The target is a toxin from an Oceanospirillales bacterium, or possibly one domain of it: MPSFKPIRIADPATRDLQAIAEYTASEWGVKQKESYLNLIKQSFKSLSRSGNIGKKRDEIASELYSYSVKKHVVFFRETKKEFLIIRVLHTRMDMEKQF

The starting design is a 94-residue minibinder: QEDEEREDEELKKETNKLIMDIFMDLILDNVDDDDNREAVTKNFKALLKLLKKSGIPKDSPYYRKIYRLYIKMSQKDPDFGDDDEELEELLKLQ

Predicted complex (target, then binder):
């Protein structure tokens, strides 16, 4: 298989993932935490494998894209060298206030 | 109270391991690539920062797992980490 463009996680997105893990464990237990974070991880990999799967979000920031995974929205940018995961925010958040 | 604090600390370590496992998986996807070194290195630095904050004992199998990942990256690129002072400081965790 040819190699795919790497996925990099920005520091704010890492903090988002930590918060998601803590919330999910609190609400649903450890098994569901692991399953849900794995689902999010697999969605990151899909960016590279499937290409252009996001919606353009220029109303928030230039060159920002997003897609949904269950209860969360993943925000990212693509360059020639990487897909940068910028934030992973709950669908109920006011997205413009998070940036 | 001490038992609850110990359980809380173990749950936090398990949560941190899960996040670090995501980083390791992403690094491994591109570890063999000739031209994706910057993104892989940045992810590895983020992984090391998480490890430093994790409270995981330095003699644990998990620390050894990350050290083996560093060795693999070094074998793929003999210049890996050259002139990278931040990476050198982070590697002193070992």
């Amino acid at each position: 298989m040819p190699s795919f463009k790497p996925i990099r996680i920005a520091d704010p997105a890492t903090r988002d993932l930590q918060a998601i893990a803590e919330y999910t464990a609190s609400e649903w237990g450890v098994k569901q935490k692991e399953s849900y974070l794995n689902l999010i991880k697999q969605s990151f990999k899909s960016l590279s494998r499937s290409g252009n799967i996001g919606k353009k979000r220029d109303e928030i920031a230039s060159e920002l894209y997003s897609y949904s995974v269950k209860k969360h929205v993943v925000f990212f940018r693509e360059t020639k060298k990487e897909f940068l995961i910028i934030r992973v925010l709950h669908t109920r958040m006011d997205m413009e206030k998070q940036f | 109270q001490e038992d609850e604090e110990r359980e809380d600390e173990e749950l936090k370590k398990e949560t941190n391991k899960l996040i670090m496992d995501i980083f390791m998986d992403l690094i491994l996807d591109n570890v063999d690539d000739d031209d994706n070194r910057e993104a892989v290195t940045k992810n590895f630095k983020a992984l090391l920062k998480l490890l430093k904050k994790s409270g995981i004992p330095k003699d644990s199998p998990y620390y050894r797992k990350i050290y083996r990942l560093y060795i693999k990256m070094s074998q793929k690129d003999p210049d890996f980490g050259d002139d990278d002072e931040e990476l050198e400081e982070l590697l002193k965790l070992q």

The site combines a target strand (Ile7, Arg8, Ile9), nearby loops and a helical surface bearing Leu17, Ala21, Leu37 and the basic Lys33, Lys41 and Lys45. The binder's first helix lies along this surface, with Leu26 against the target's Ile7, Ile9 and Lys45, while Asn43 in its second helix hydrogen bonds to the strand's backbone. All structures and binding effects here are computed, not measured.

The first design, Leu18Ala + Lys42Glu + Leu47Ala, leaves predicted binding about the same. Ala18 gives up most of the leucine's contact with the target's Lys33, Glu34 and Leu37, while Glu42 removes a positive charge beside the target's Arg8. A loss and a gain may cancel. Position 47 is off the interface, and the start remains the running best.

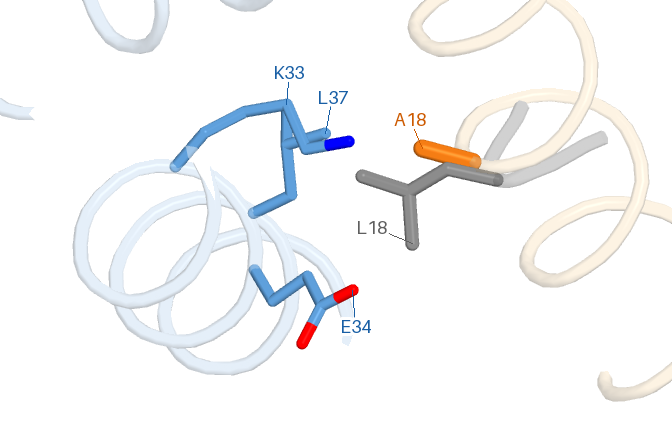
Leu18Ala beside the target's Lys33, Glu34 and Leu37, with the old side chain gray, the new one orange and target residues blue. Each close-up shows one of several predicted models, with close polar atoms joined by dashes; only those that persist from model to model count as bonds in the text.

With Leu11Arg + Leu26Ile + Asn43Asp, predicted binding is far weaker, and the model cannot place the binder reliably. Isoleucine branches closer to the backbone than leucine and may fit poorly against the target's Ile7 and Ile9. Aspartate lacks the amide hydrogens that Asn43 can donate to the target backbone. Either could be responsible.

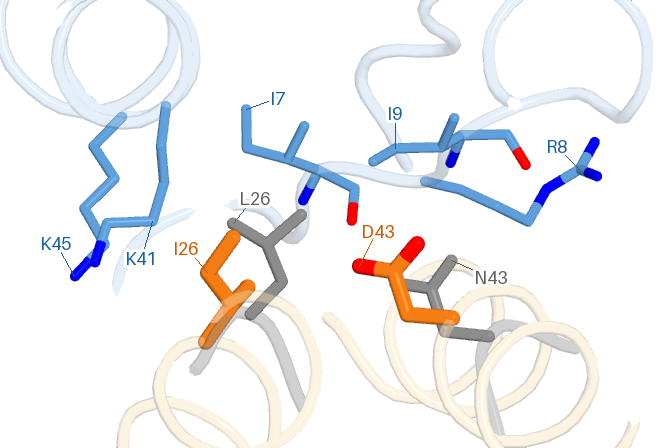
Leu26Ile + Asn43Asp laid onto the earlier pose, with the target's Ile7, Arg8, Ile9, Lys41 and Lys45.

Leu11Tyr + Glu38Gln + Ala39Ile has essentially no predicted effect. Ile39 extends the alanine's contact with the target's Pro6 to Arg8 and Glu82, but this extra surface brings no net benefit. Binder positions 11 and 38 only graze the target, before and after.

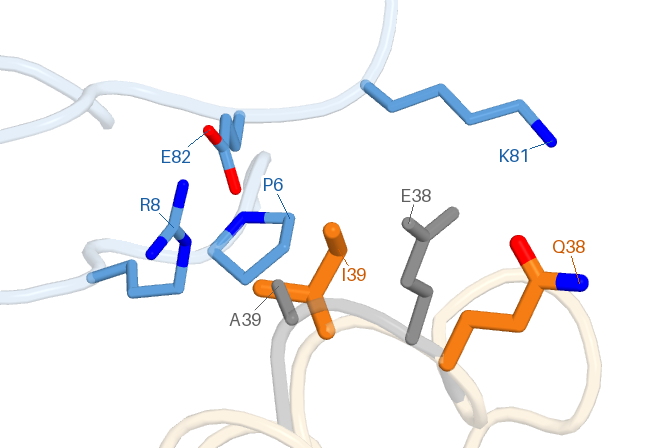
Ala39Ile + Glu38Gln near the target's Pro6, Arg8, Lys81 and Glu82.

Leu26His + Asn36Asp + Leu50Ile is predicted to bind much more weakly, with no dependable pose. Histidine puts a polar ring where leucine met the target's isoleucines, a plausible cost. The other substitutions alter residues that touched the target's Pro6 and Thr14, so the cause is not isolated.

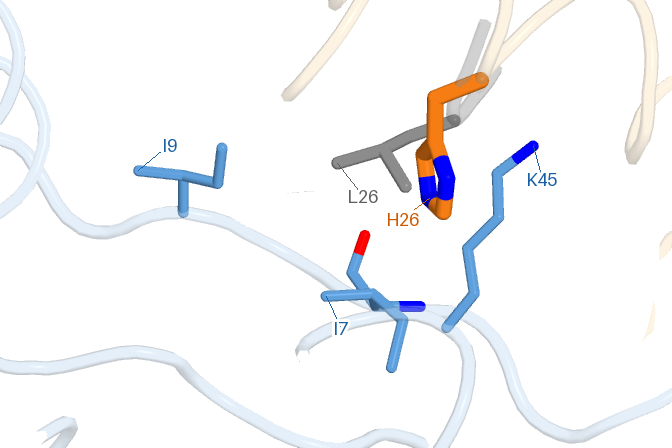
Leu26His laid onto the earlier pose, with the target's Ile7, Ile9 and Lys45.

For Leu18Ser + Ala39Thr + Lys42Glu, predicted binding is stronger, and all three carry forward into a new running best. Ser18 replaces nonpolar contact with hydrogen bonds to the target's Lys33 and Glu34. Thr39 keeps Pro6, reaches Arg8 and hydrogen bonds to Glu82, while Glu42 ends the like-charge pairing with Arg8. Lys42Glu also appeared in the neutral first design, so it may not suffice alone.

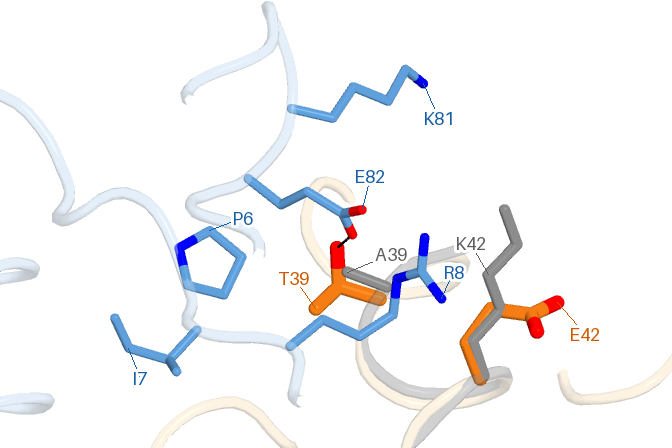
Ala39Thr + Lys42Glu near the target's Pro6, Ile7, Arg8, Lys81 and Glu82.

Asn16Lys + Asp25Tyr + Asp29Gln makes little predicted difference. The binder loses a hydrogen bond to the target's Gln18 and its salt bridges to Lys41 and Lys45. Tyr25 lies against both lysines instead, which may compensate, or these charge pairs may simply contribute little.

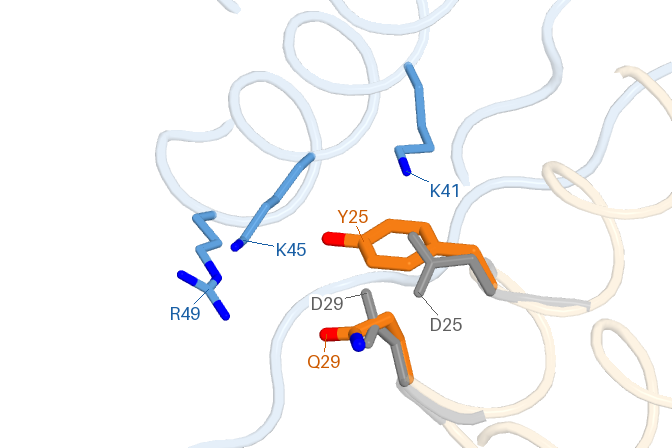
Asp25Tyr + Asp29Gln beside the target's Lys41, Lys45 and Arg49.

The predicted effect of Ser18Tyr + Asn36Val + Thr39His is strongly negative, and the binder's placement becomes uncertain. Rings replace the small hydroxyl-bearing residues that bonded to the target's Lys33, Glu34 and Glu82. Crowding is possible, although leucine at 18 and isoleucine at 39 both fitted earlier.

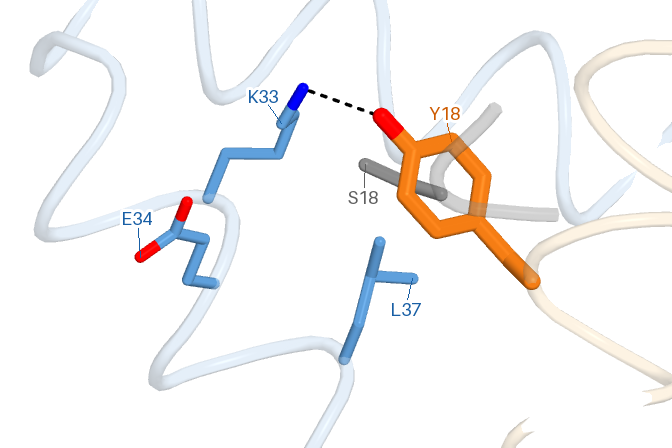
Ser18Tyr near the target's Lys33, Glu34 and Leu37.

Asn16Ser + Asn43Trp + Leu50Ser makes predicted binding much weaker and yields no trustworthy complex. Tryptophan is bulky and cannot reproduce the amide's pairing with the backbone of the target's Ile7 and Ile9. That seems the likeliest cause, though the two serines also replace interface residues.

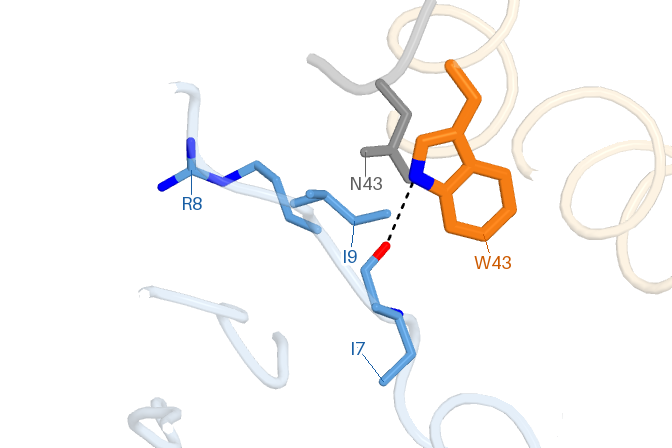
Asn43Trp beside the target's Ile7, Arg8 and Ile9.

Glu14Gln + Asn30Thr + Ser54Ala is predicted to bind more weakly. Gln14 touches the target's Val30, giving up both a salt bridge with Lys33 and an unfavorable approach to Glu34. Thr30 still meets the target's Pro6, and position 54 is off the interface. The lost bridge or the branched threonine could account for the drop.

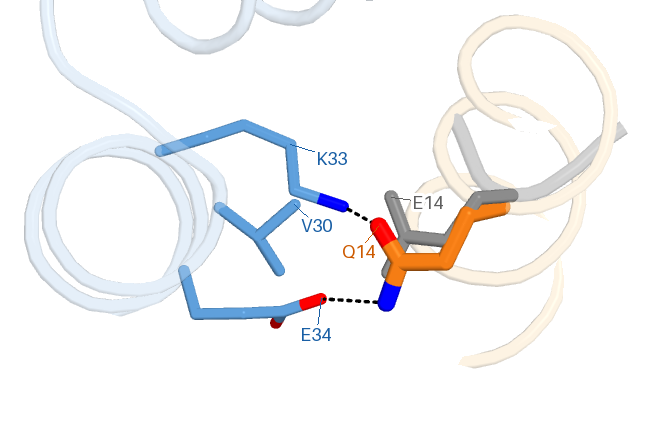
Glu14Gln near the target's Val30, Lys33 and Glu34.

Thr15Asn + Leu69Phe + Met73Leu is predicted to bind more tightly and becomes the running best, with all three substitutions kept. Asn15 stays against the target's Ala21, leaves Glu22 and hydrogen bonds to Lys33, while the binder's Glu14 disengages from Lys33 and Glu34. The new bond is the visible explanation, but Phe69 and Leu73, away from the target in the third helix, may help through the binder's fold.

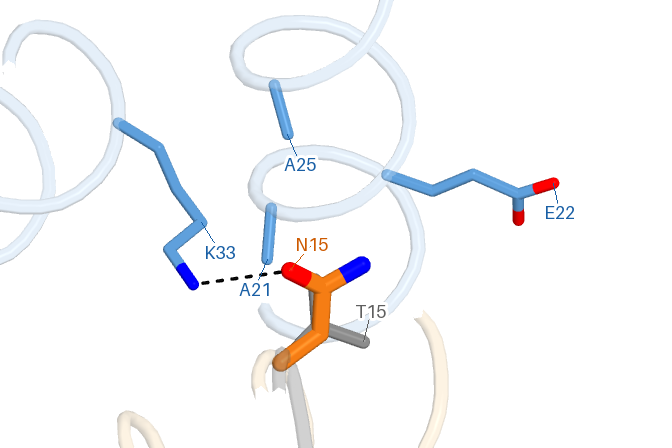
Thr15Asn among the target's Ala21, Glu22, Ala25 and Lys33.

Predicted binding is far weaker for Ile22Asp + Leu26Ile + Asn30Tyr, which finds no convincing pose. These consecutive turns of the first helix faced the target's Lys41, Ile7, Ile9 and Pro6. Aspartate might seem a match for Lys41, but it removes nonpolar surface next to an already altered position 26.

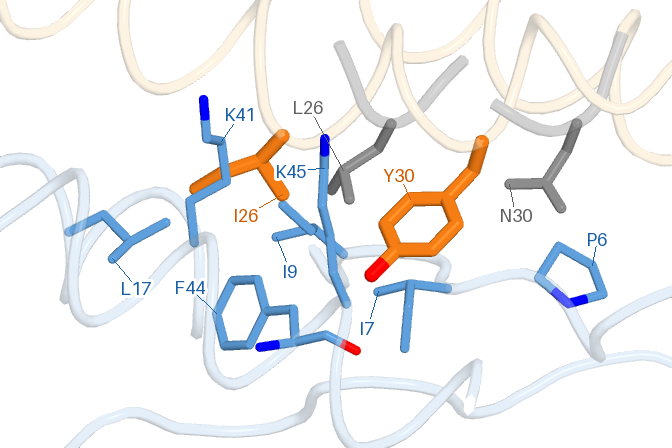
Asn30Tyr + Leu26Ile laid onto the earlier pose, with the target's Pro6, Ile7, Ile9, Leu17, Lys41, Phe44 and Lys45.

Leu26Val + Asp33Asn + Thr39His has a large negative predicted effect. The shorter Val26 reaches only the target's Ile7, and Asn33 loses the hydrogen bond to Ser3. His39 still bonds to Glu82, but neither it nor the binder's Glu42 contacts Arg8, and the binder's Asn43 loses its bond to Ile9. The grip on the strand appears to loosen throughout.

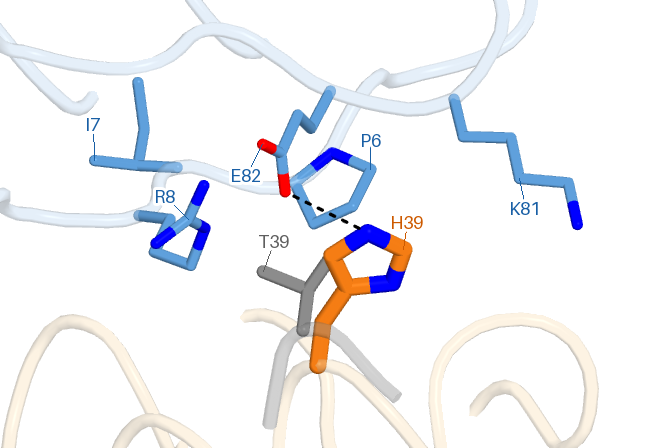
Thr39His near the target's Pro6, Ile7, Arg8, Lys81 and Glu82.

Under Ile19Asn + Ile22Val + Glu42Gln, predicted binding is again much weaker, with the pose unresolved. Ile19 covered the target's Leu17 and Gln18, and Ile22 lay against Lys41, so making one polar and shortening the other probably erodes the nonpolar face. Gln42 also removes the negative charge near Arg8.

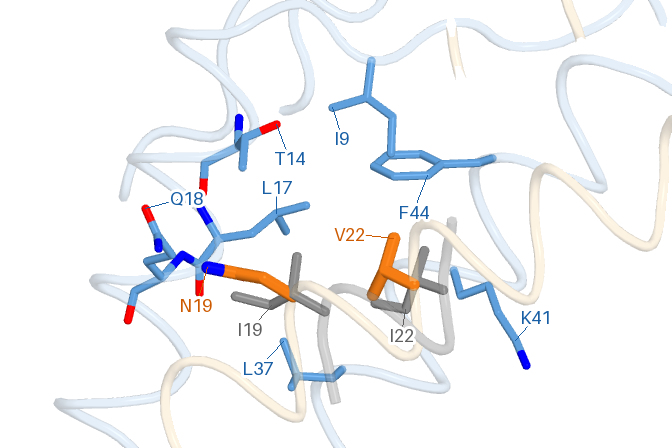
Ile19Asn + Ile22Val laid onto the earlier pose, with the target's Ile9, Thr14, Leu17, Gln18, Leu37, Lys41 and Phe44.

Leu11Arg + Asn15Asp + Asp25Ser is predicted to bind about as well as the running best. Asp15 turns the hydrogen bond with the target's Lys33 into a salt bridge, while Ser25 trades its salt bridges for a hydrogen bond to Lys45. Arg11 makes no lasting contact, and its tolerance here suggests that the second design suffered from its other substitutions.

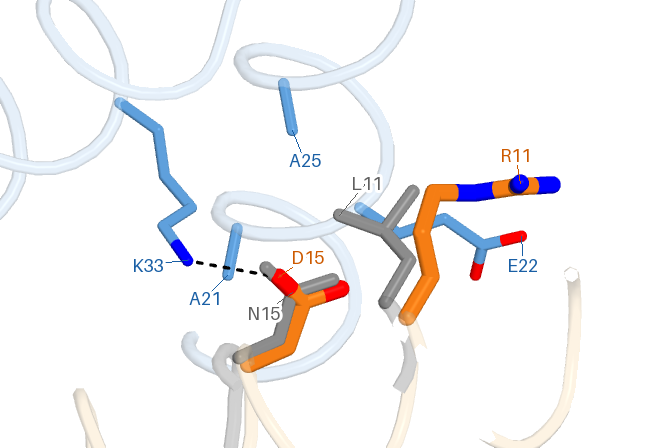
Asn15Asp + Leu11Arg near the target's Ala21, Glu22, Ala25 and Lys33.

The predicted effect of Gln1His + Asn30Thr + Asn36Leu is negative. Thr30 and Leu36 both still touch the target's Pro6, His1 is off the interface, and the binder's Asp29 even gains a salt bridge with Arg49. The contacts do not explain the loss, though Asn30Thr recurs from an earlier weakened design.

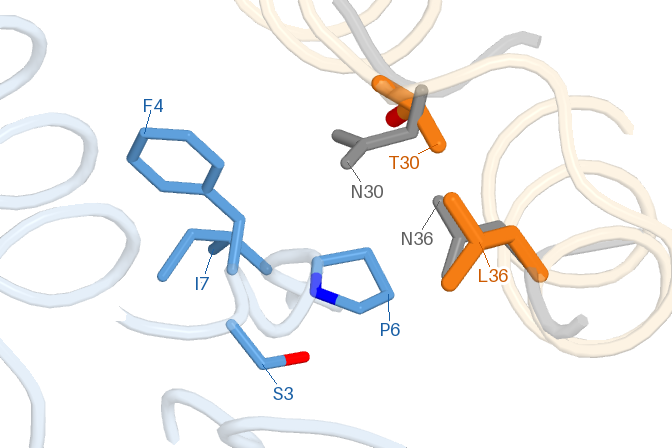
Asn36Leu + Asn30Thr near the target's Ser3, Phe4, Pro6 and Ile7.

Ser18His + Asn30Ile + Asp33Ser is predicted to bind far more weakly. His18 touches the target's Val30 instead of bonding to Lys33 and Glu34. Ile30 leaves Pro6 and only brushes Ile7, and Ser33 loses the bond to Ser3. Contacts thus fall away at both ends of the first helix.

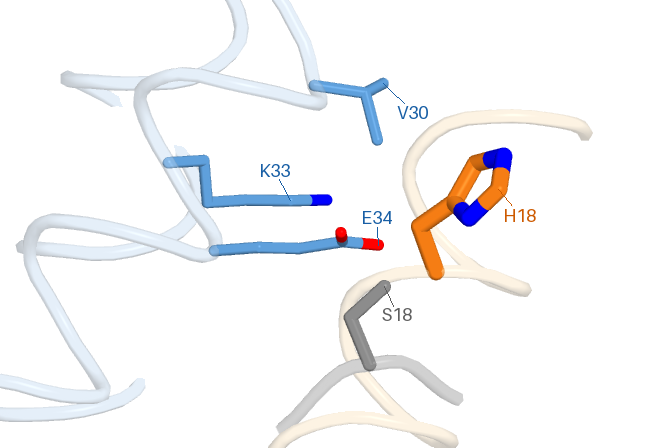
Ser18His near the target's Val30, Lys33 and Glu34, with the old binder laid onto the new pose.

With Glu14Asp + Ile19Trp + Leu26Phe, predicted binding weakens sharply. Trp19 keeps the target's Leu17 and Gln18, and Phe26 gains Lys41 and Phe44 but loses Ile9. Further along, the binder's Asn15 loses Ala21 and Lys33, and its Ser18 loses Glu34, suggesting that the larger rings displace the helix.

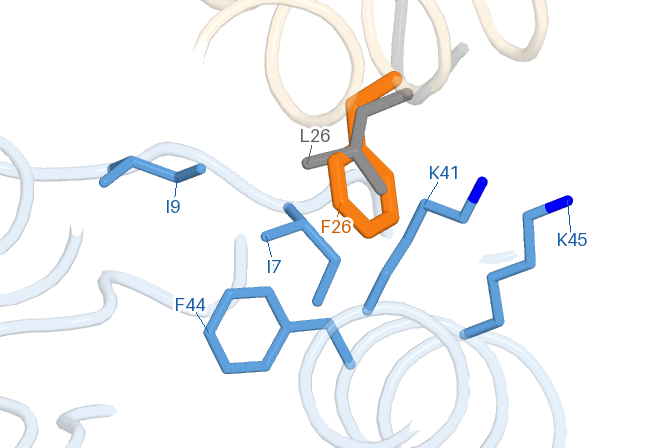
Leu26Phe among the target's Ile7, Ile9, Lys41, Phe44 and Lys45.

Glu14Pro + Phe23Val + Leu26Met also has a strongly negative predicted effect. Met26 keeps the leucine's partners and adds the target's Phe44, and new salt bridges form to Arg8 and Asp11. However, Val23 scarcely reaches the target's Ile9, which phenylalanine covered, and proline may distort the binder's first helix. The added contacts do not offset whatever is lost.

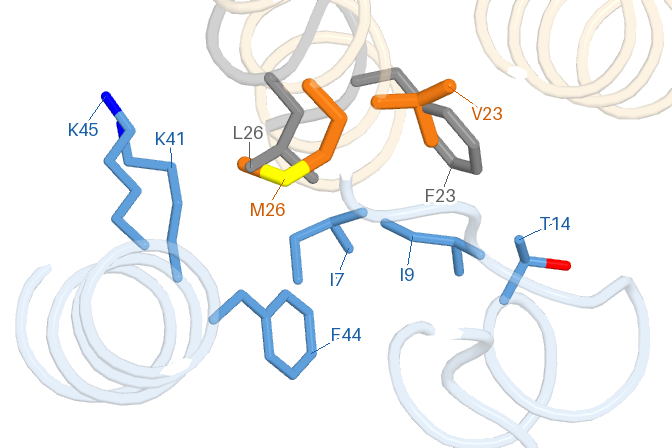
Leu26Met + Phe23Val near the target's Ile7, Ile9, Thr14, Lys41, Phe44 and Lys45.

Ser18Ala + Asp35Glu + Asp59Thr leaves predicted binding essentially unchanged. Ala18 only skims the target's Leu37 and drops the hydrogen bonds to Lys33 and Glu34, while the other two positions make no steady contact. Serine's bonds therefore seem dispensable in this background.

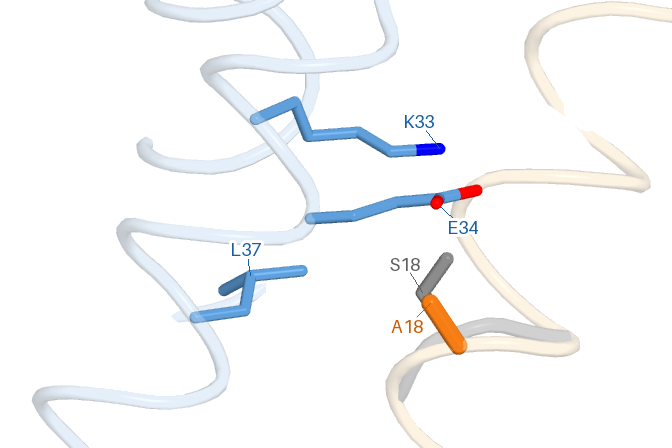
Ser18Ala beside the target's Lys33, Glu34 and Leu37.

The best design overall carries Thr15Asn + Leu18Ser + Ala39Thr + Lys42Glu + Leu69Phe + Met73Leu. It has a confidently modelled interface and is predicted to bind more tightly than the start: QEDEEREDEELKKENNKSIMDIFMDLILDNVDDDDNRETVTENFKALLKLLKKSGIPKDSPYYRKIYRFYIKLSQKDPDFGDDDEELEELLKLQ

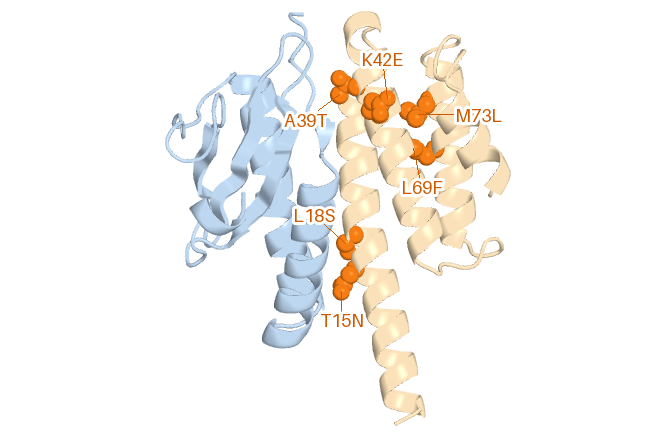
The final complex, with the target pale blue, the binder pale orange and side chains that differ from the start as orange spheres.

The predictions favor a binder that keeps a nonpolar face of Ile19, Ile22, Phe23 and Leu26 against the target's Leu17, Lys41, Ile9 and Ile7, with Asn43 pairing to the strand's backbone. Every design that changes one of these is predicted to bind far more weakly, even with conservative replacements of Leu26, although each also carries other substitutions. Asn30 by the target's Pro6 and Asp33 by its Ser3 also look worth keeping.

Around that core, the favored binder has asparagine or aspartate at 15 for the target's Lys33, a small serine or alanine at 18, threonine at 39 for Glu82, and glutamate rather than lysine at 42 beside Arg8. Positions 11, 16, 25 and 29 appear forgiving, and salt bridges to the target's Lys41 and Lys45 seem optional. The predictions argue against rings at 18, histidine at 39, branched residues at 30, proline in the first helix, and reshaping the nonpolar core merely to add contacts.